# Varying a minibinder against a DUF6673 domain-containing protein

The target is a DUF6673 domain-containing protein from Eubacteriales.

Target sequence: MIINNVEIGQLDIFDADSSEKYEKTIDKVIKEAQDSKGLKLSSAIRKQCNAVFNCFNELFGEGTAKKIFGEKVNLLICLKAFDELKNGISEQIKQSEEELNTISSKYSSDRAKRRTKVK

Starting binder: MSLQFLSDIGQFTIANIAGFLPGFSNEDSIEKYIEVIEDFIEDTKEEPETEFTKKMLKLAKEQLKIAKKKLKEARQ

Structure prediction before any mutation:
């Protein structure tokens, strides 16, 4: 997956630990964004960018946000990167679903072949 | 457009992007998302009316309806 022209790796949603982190990370990023309410602009930018940094580091490991963003705390850069992350995760899950369907189709058994599948 | 509204757009944008992530179905996460949308609708109404704020308000109201439906489904 390439984020802000940086290669950061892949998310394995069928790994139990990675999927647990993913679910917790979704809840956490929304909460951290919510916690920026009422802050002055500079503090809100830092809080919102840190929410994005934490998301990348939790999903791909410590130091990931530093690879992508360096020392910059820029809201527009962070929002663009988060959108790219959403698109990349959606594509990986679509690919995983296609692989699962291929595997499942192999084991639709001789019993299923003798009977019409419902739907 | 006020400087505070820029931060409100950032808050809403993060929550909205997260709301389109696969697996966004946890009741508690949906509740937080709804709170962010409702706050953003209120803040947008306080801004001068422009083509941009009209579009943002329409988007936020549409997303609120979707999020409330999703919350109801998650509670079942």

All structures and binding outcomes here come from a prediction model and its interface score, not from laboratory measurement.

## L21->M

What happens when the binder's loop residue L21 becomes methionine?

The modelled interface improves greatly, and L21->M enters the running best. Both side chains touch target I26 and K86, but methionine trades target I89 for F82 and L85. Its flexible, unbranched chain probably fits this hydrophobic patch more closely.

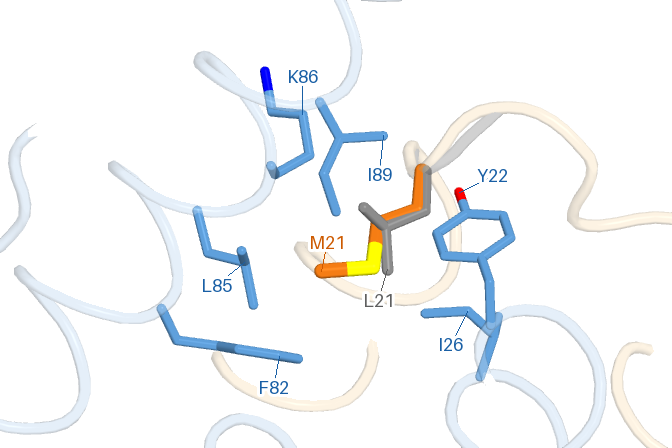
L21->M is shown with the old side chain in gray, the new in orange and target residues in blue, including I26, F82, L85 and K86. These views use one predicted model apiece and draw its polar contacts as dashes; the text goes by what most predictions agree on, which may be fewer bonds.

## P22->V

How does P22->V, next along the loop, fare?

This variant is expected to be a much weaker binder, so proline stays. P22 lies against target I89, S90 and I93, and its backbone hydrogen-bonds to target Y22. Valine touches only target I26, the pose shifts, and binder L6, D8 and Q11 lose contacts. Proline's ring may hold the loop in a shape that positions the whole binder.

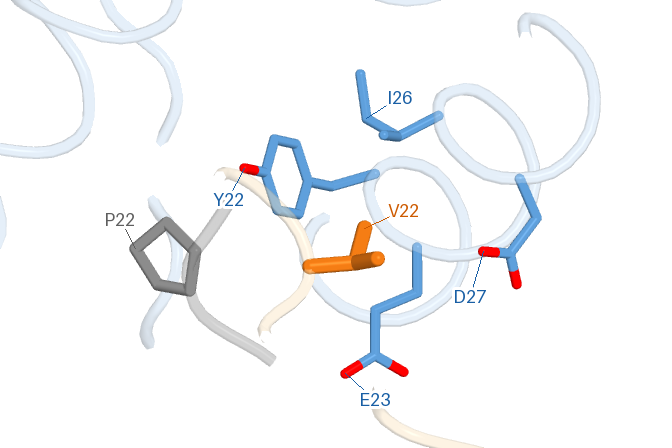
P22->V is shown near target Y22 and I26, with the old binder laid onto the new pose.

## F24->Y

What does adding a hydroxyl to the loop with F24->Y do?

It is expected to reduce affinity and is dropped. Phenylalanine touches target I30, while tyrosine also reaches E23, I26 and D27, hydrogen-bonding to the last. Elsewhere, binder Q11 rearranges its contacts and binder K32 leaves target K31. The contacts offer no clear reason for the decline.

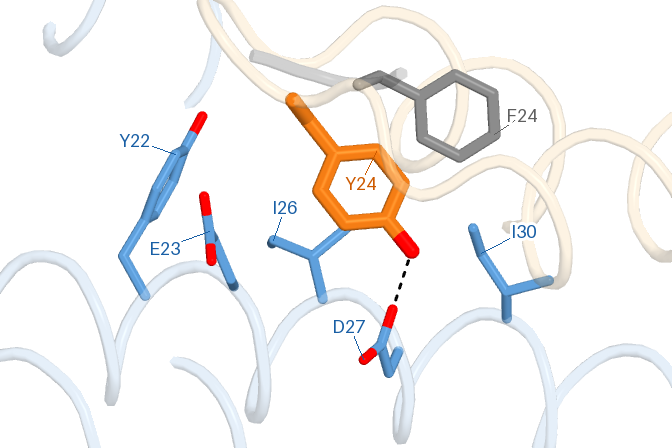
F24->Y appears beside target E23, I26, D27 and I30.

## V36->A

Does trimming a helix 2 side chain with V36->A matter?

The replacement is predicted to be harmful, and valine remains. V36 rests against target Q34, which alanine hardly reaches, and the salt bridge between binder D8 and target K37 also disappears. Valine's extra carbons seem to fill useful space.

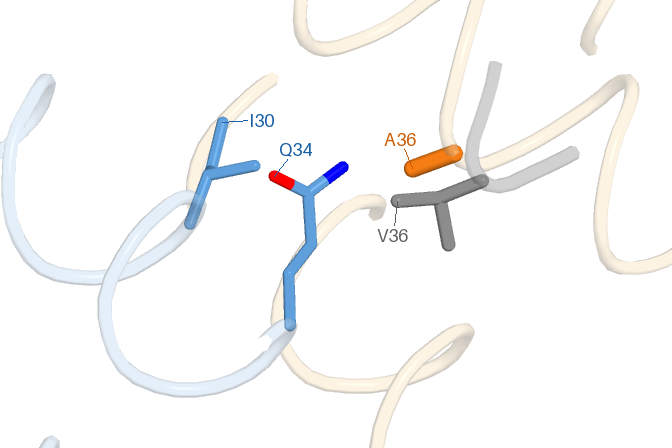
V36->A is drawn with target I30 and Q34.

## S7->E

How does helix 1 respond to S7->E?

The modelled interface deteriorates sharply, so serine is retained. The backbone hydrogen bond to target Q48 survives, and glutamate adds a contact with target A44. A longer, charged side chain may be hard to accommodate against that nonpolar residue.

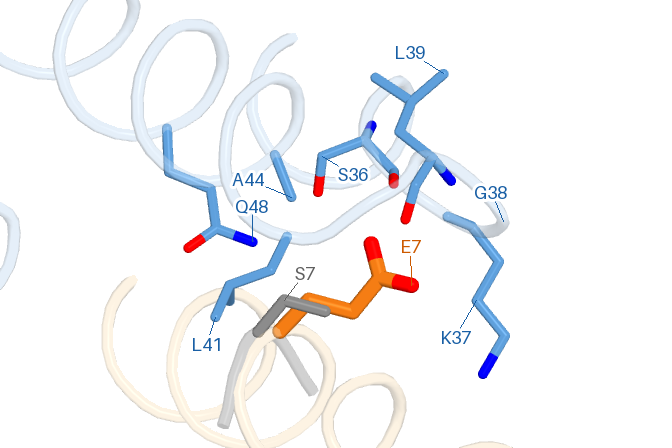
S7->E is shown among target residues including L41, A44 and Q48.

## L3->F

What follows from L3->F, near the start of helix 1?

Predicted affinity is about the same, and the running best keeps leucine. Either side chain leans on target L41, so the larger ring finds no new partner.

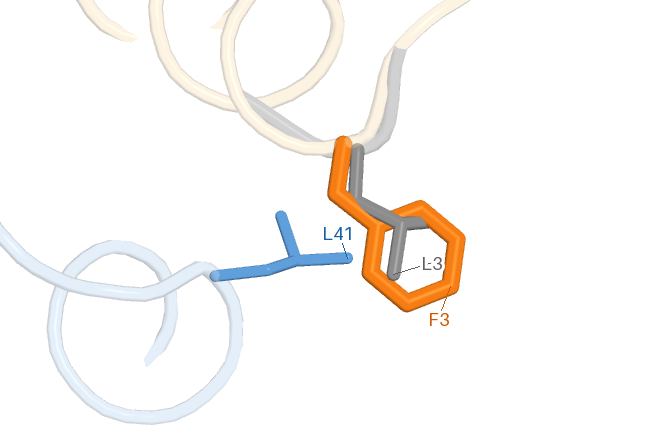
L3->F appears next to target L41.

## D39->Y

What if D39->Y swaps a helix 2 charge for a ring?

The variant is about level by the score and is not adopted. Aspartate only grazes target K37, whereas tyrosine lies against it, and binder S7 gains a contact with target L41. However, K37 loses its salt bridges to binder D8 and D43, so gains and losses may cancel.

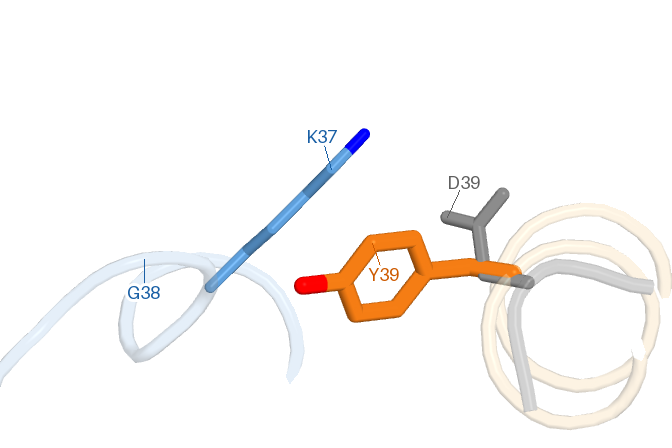
D39->Y is drawn with target K37 and G38.

## K32->L

How does the design fare when K32->L makes helix 2 more hydrophobic?

This step is expected to reduce affinity greatly, and lysine stays. Leucine keeps lysine's contact with target K31 and adds target I30, so the contacts do not explain the drop. Lysine's charge or its tolerance of solvent may matter here.

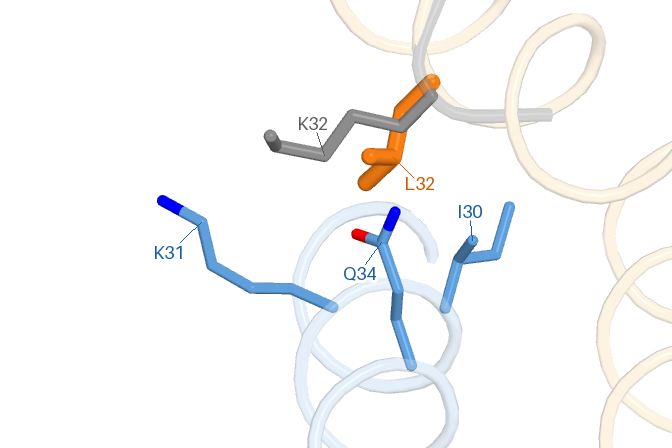
K32->L is shown with target I30, K31 and Q34.

## Y33->F

What is the effect of removing a helix 2 hydroxyl with Y33->F?

It is predicted to be harmless but brings no gain, so it is not carried forward. Both rings only skim target I30, which suggests that the hydroxyl contributes little to the interface.

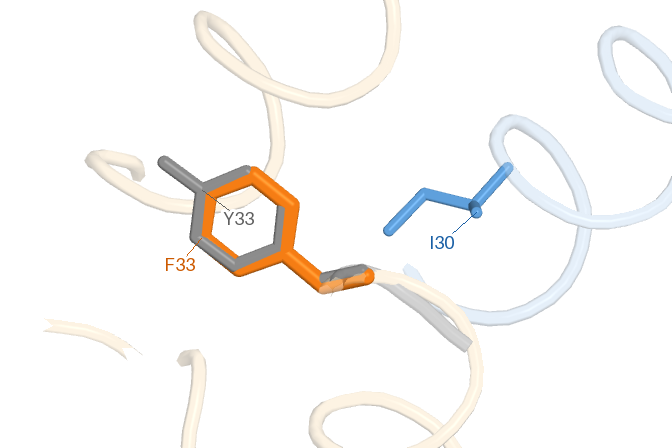
Y33->F appears beside target I30.

## F20->N

What happens when F20->N puts a small polar residue into helix 1?

The result is expected to be a stronger binder and becomes the running best. Neither side chain makes more than glancing contact with target K86, but binder Q11 gains a hydrogen bond to the backbone of target Q34. The benefit may be indirect, since asparagine could suit the end of this helix better than a largely unengaged ring.

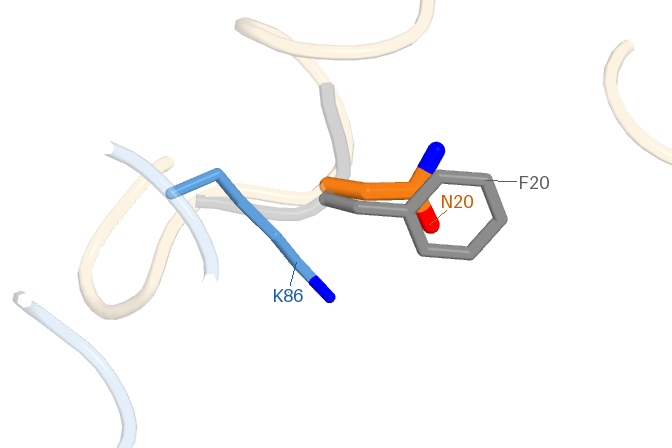
F20->N is drawn with target K86.

## Q11->M

How does Q11->M in helix 1 compare with the running best?

The score hardly moves, and glutamine is kept. Methionine preserves the contacts with target A33 and Q34 and adds K37, but gives up the hydrogen bond to the Q34 backbone. Extra nonpolar contact plausibly offsets the lost bond.

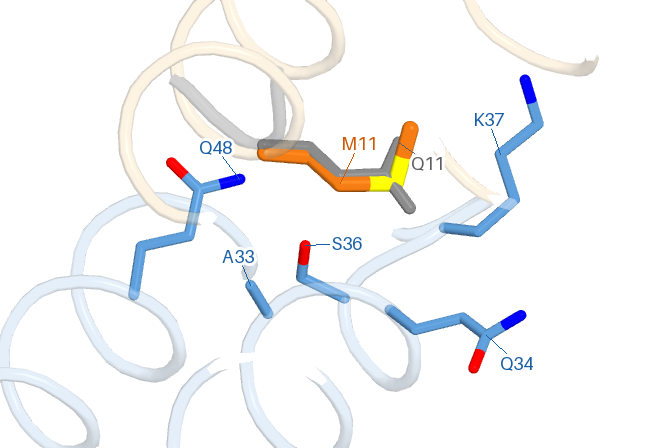
Q11->M is shown near target A33, Q34 and K37.

## S7->Y

What does the aromatic replacement S7->Y do in helix 1?

It is far inferior by the score and is discarded. Tyrosine keeps the backbone hydrogen bond to target Q48 and reaches target L41 and A44, while binder L6 loses its contact with L41. Because neutral tyrosine suffers as glutamate does, size is a likelier cause than charge.

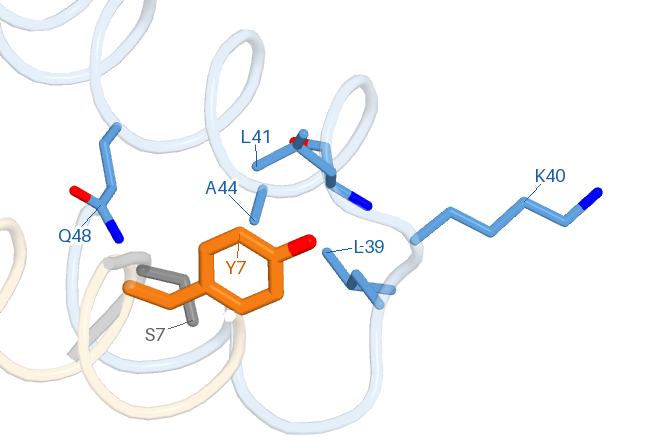
S7->Y appears among target residues including L41, A44 and Q48.

## F24->Y alongside N20

With N20 now in the binder, what does F24->Y do?

This time predicted affinity is essentially unchanged, and phenylalanine stays. F24 here touches target I26 and I30, and tyrosine adds E23 and D27, again with a hydrogen bond. Binder A18 gains target V29 as binder I14 loses target F82. The new bond helps in neither background, perhaps because it barely repays the cost of removing water from the polar groups.

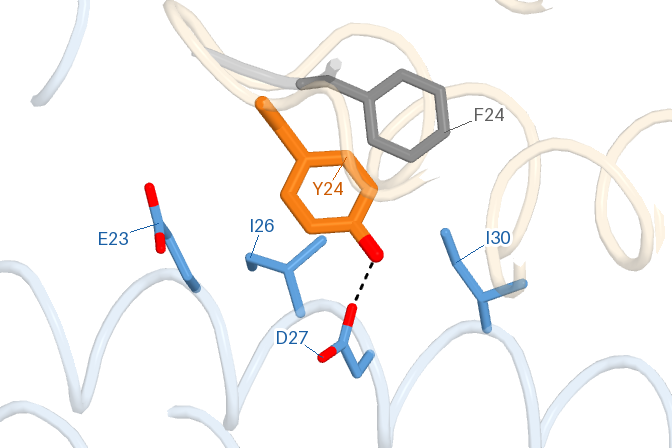
F24->Y is drawn with target E23, I26, D27 and I30.

## A18->Y

What comes of enlarging a helix 1 side chain with A18->Y?

The replacement is predicted to be very harmful, so alanine remains. A18 sits against target I30 and F82. Tyrosine keeps I30 but leaves F82 for target I26 and a hydrogen bond to target D27. The pose shifts, and binder Q11, M21 and F24 each lose an interaction, suggesting that the ring cannot fit without displacing the binder.

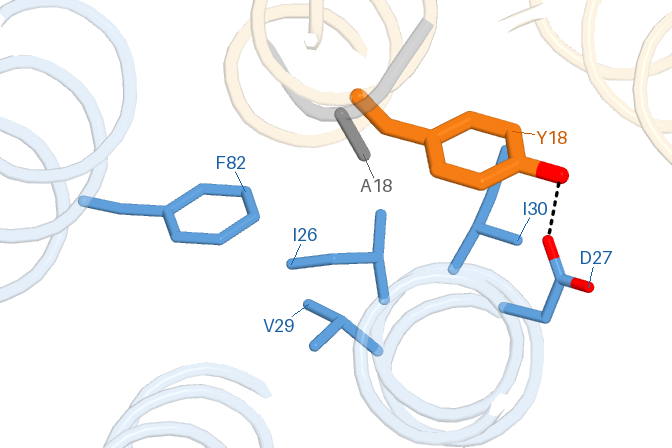
A18->Y is shown near target I26, D27, I30 and F82.

## S7->W

How does the binder fare with S7->W?

A much weaker binder is expected, and the running best is unchanged. Tryptophan meets target L41 and A44, and the backbone bond to target Q48 persists. Yet binder L3 loses L41, and binder Q11 and E35 lose their hydrogen bonds to target Q34. Bulk here again appears to unsettle other contacts.

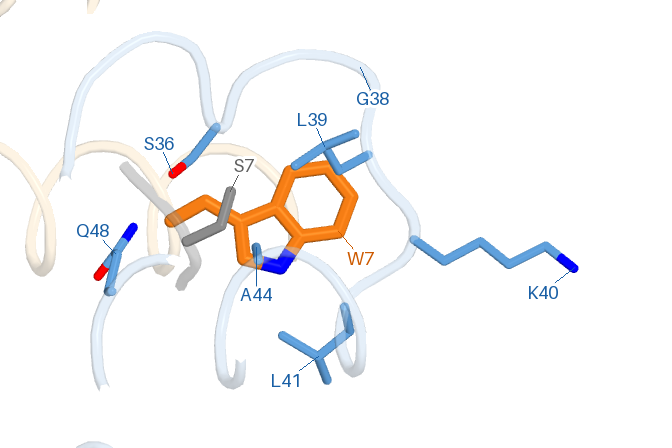
S7->W appears with target residues including L41, A44 and Q48.

## D43->Y

What happens when D43->Y removes an acid from helix 2?

The modelled interface is about as good as before, and aspartate is retained. Tyrosine scarcely reaches target K37, with which D43 forms a salt bridge. Binder D39 takes over that bridge, which may cushion the loss, as may new contacts from binder Q4 and S7.

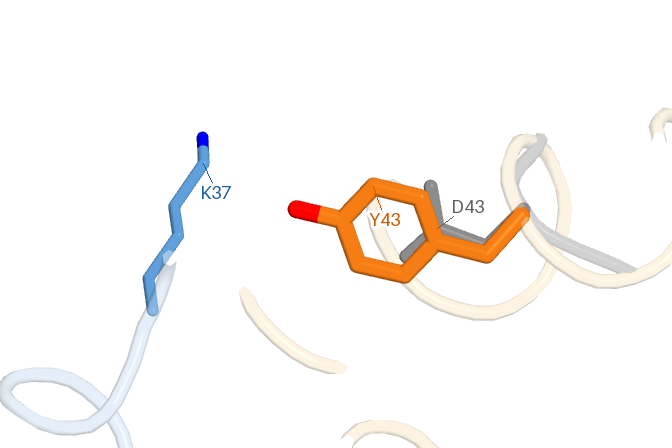
D43->Y is drawn beside target K37.

## I14->L

Does moving a side-chain branch with I14->L in helix 1 make a difference?

It is expected to enhance affinity and joins the running best. Both isomers contact target A33, Q48, L79 and F82, but leucine exchanges V52 for V29. Binder A18 also gains target V29, while binder S7 gains target L41 and loses its backbone bond to Q48. Leucine's shape probably seats the helix more snugly.

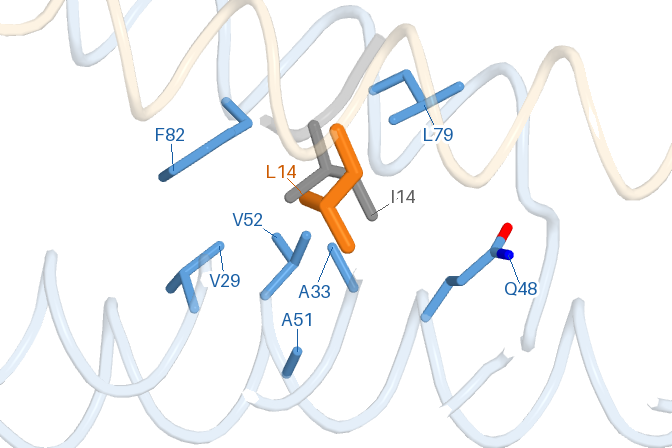
I14->L is shown among target V29, A33, Q48, V52, L79 and F82.

## L21->M, F20->N and I14->L together

The best design overall carries these three replacements. It is far superior to the start by the score, and its interface is predicted with confidence.

Final binder: MSLQFLSDIGQFTLANIAGNMPGFSNEDSIEKYIEVIEDFIEDTKEEPETEFTKKMLKLAKEQLKIAKKKLKEARQ

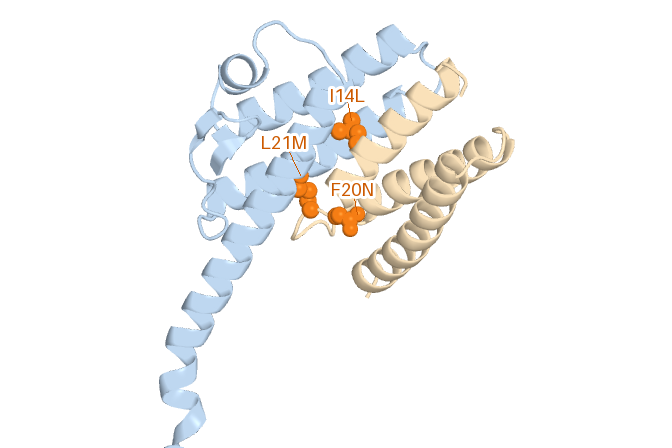
The whole final complex is shown with the target in pale blue, the binder in pale orange and the side chains that differ from the start as orange spheres.

## What this target wants from a binder

The predictions favor well-fitted nonpolar side chains against the target surface formed by I26, V29, I30, L79, F82 and L85. On the binder, that means leucine at 14, a small alanine at 18 and flexible methionine at 21, with proline at 22 lying against target I89 and I93. They also favor asparagine over phenylalanine at binder position 20, lysine over leucine at 32 and valine over alanine at 36. Phenylalanine suffices at 24, while positions 3, 11, 33, 39 and 43 tolerate the replacements tried.

The predictions argue most strongly against enlarging binder S7 or A18, putting valine in place of P22, or turning K32 into leucine. Each of these makes a new contact yet greatly lowers predicted affinity, so a local gain has to be weighed against its effect on the rest of the interface.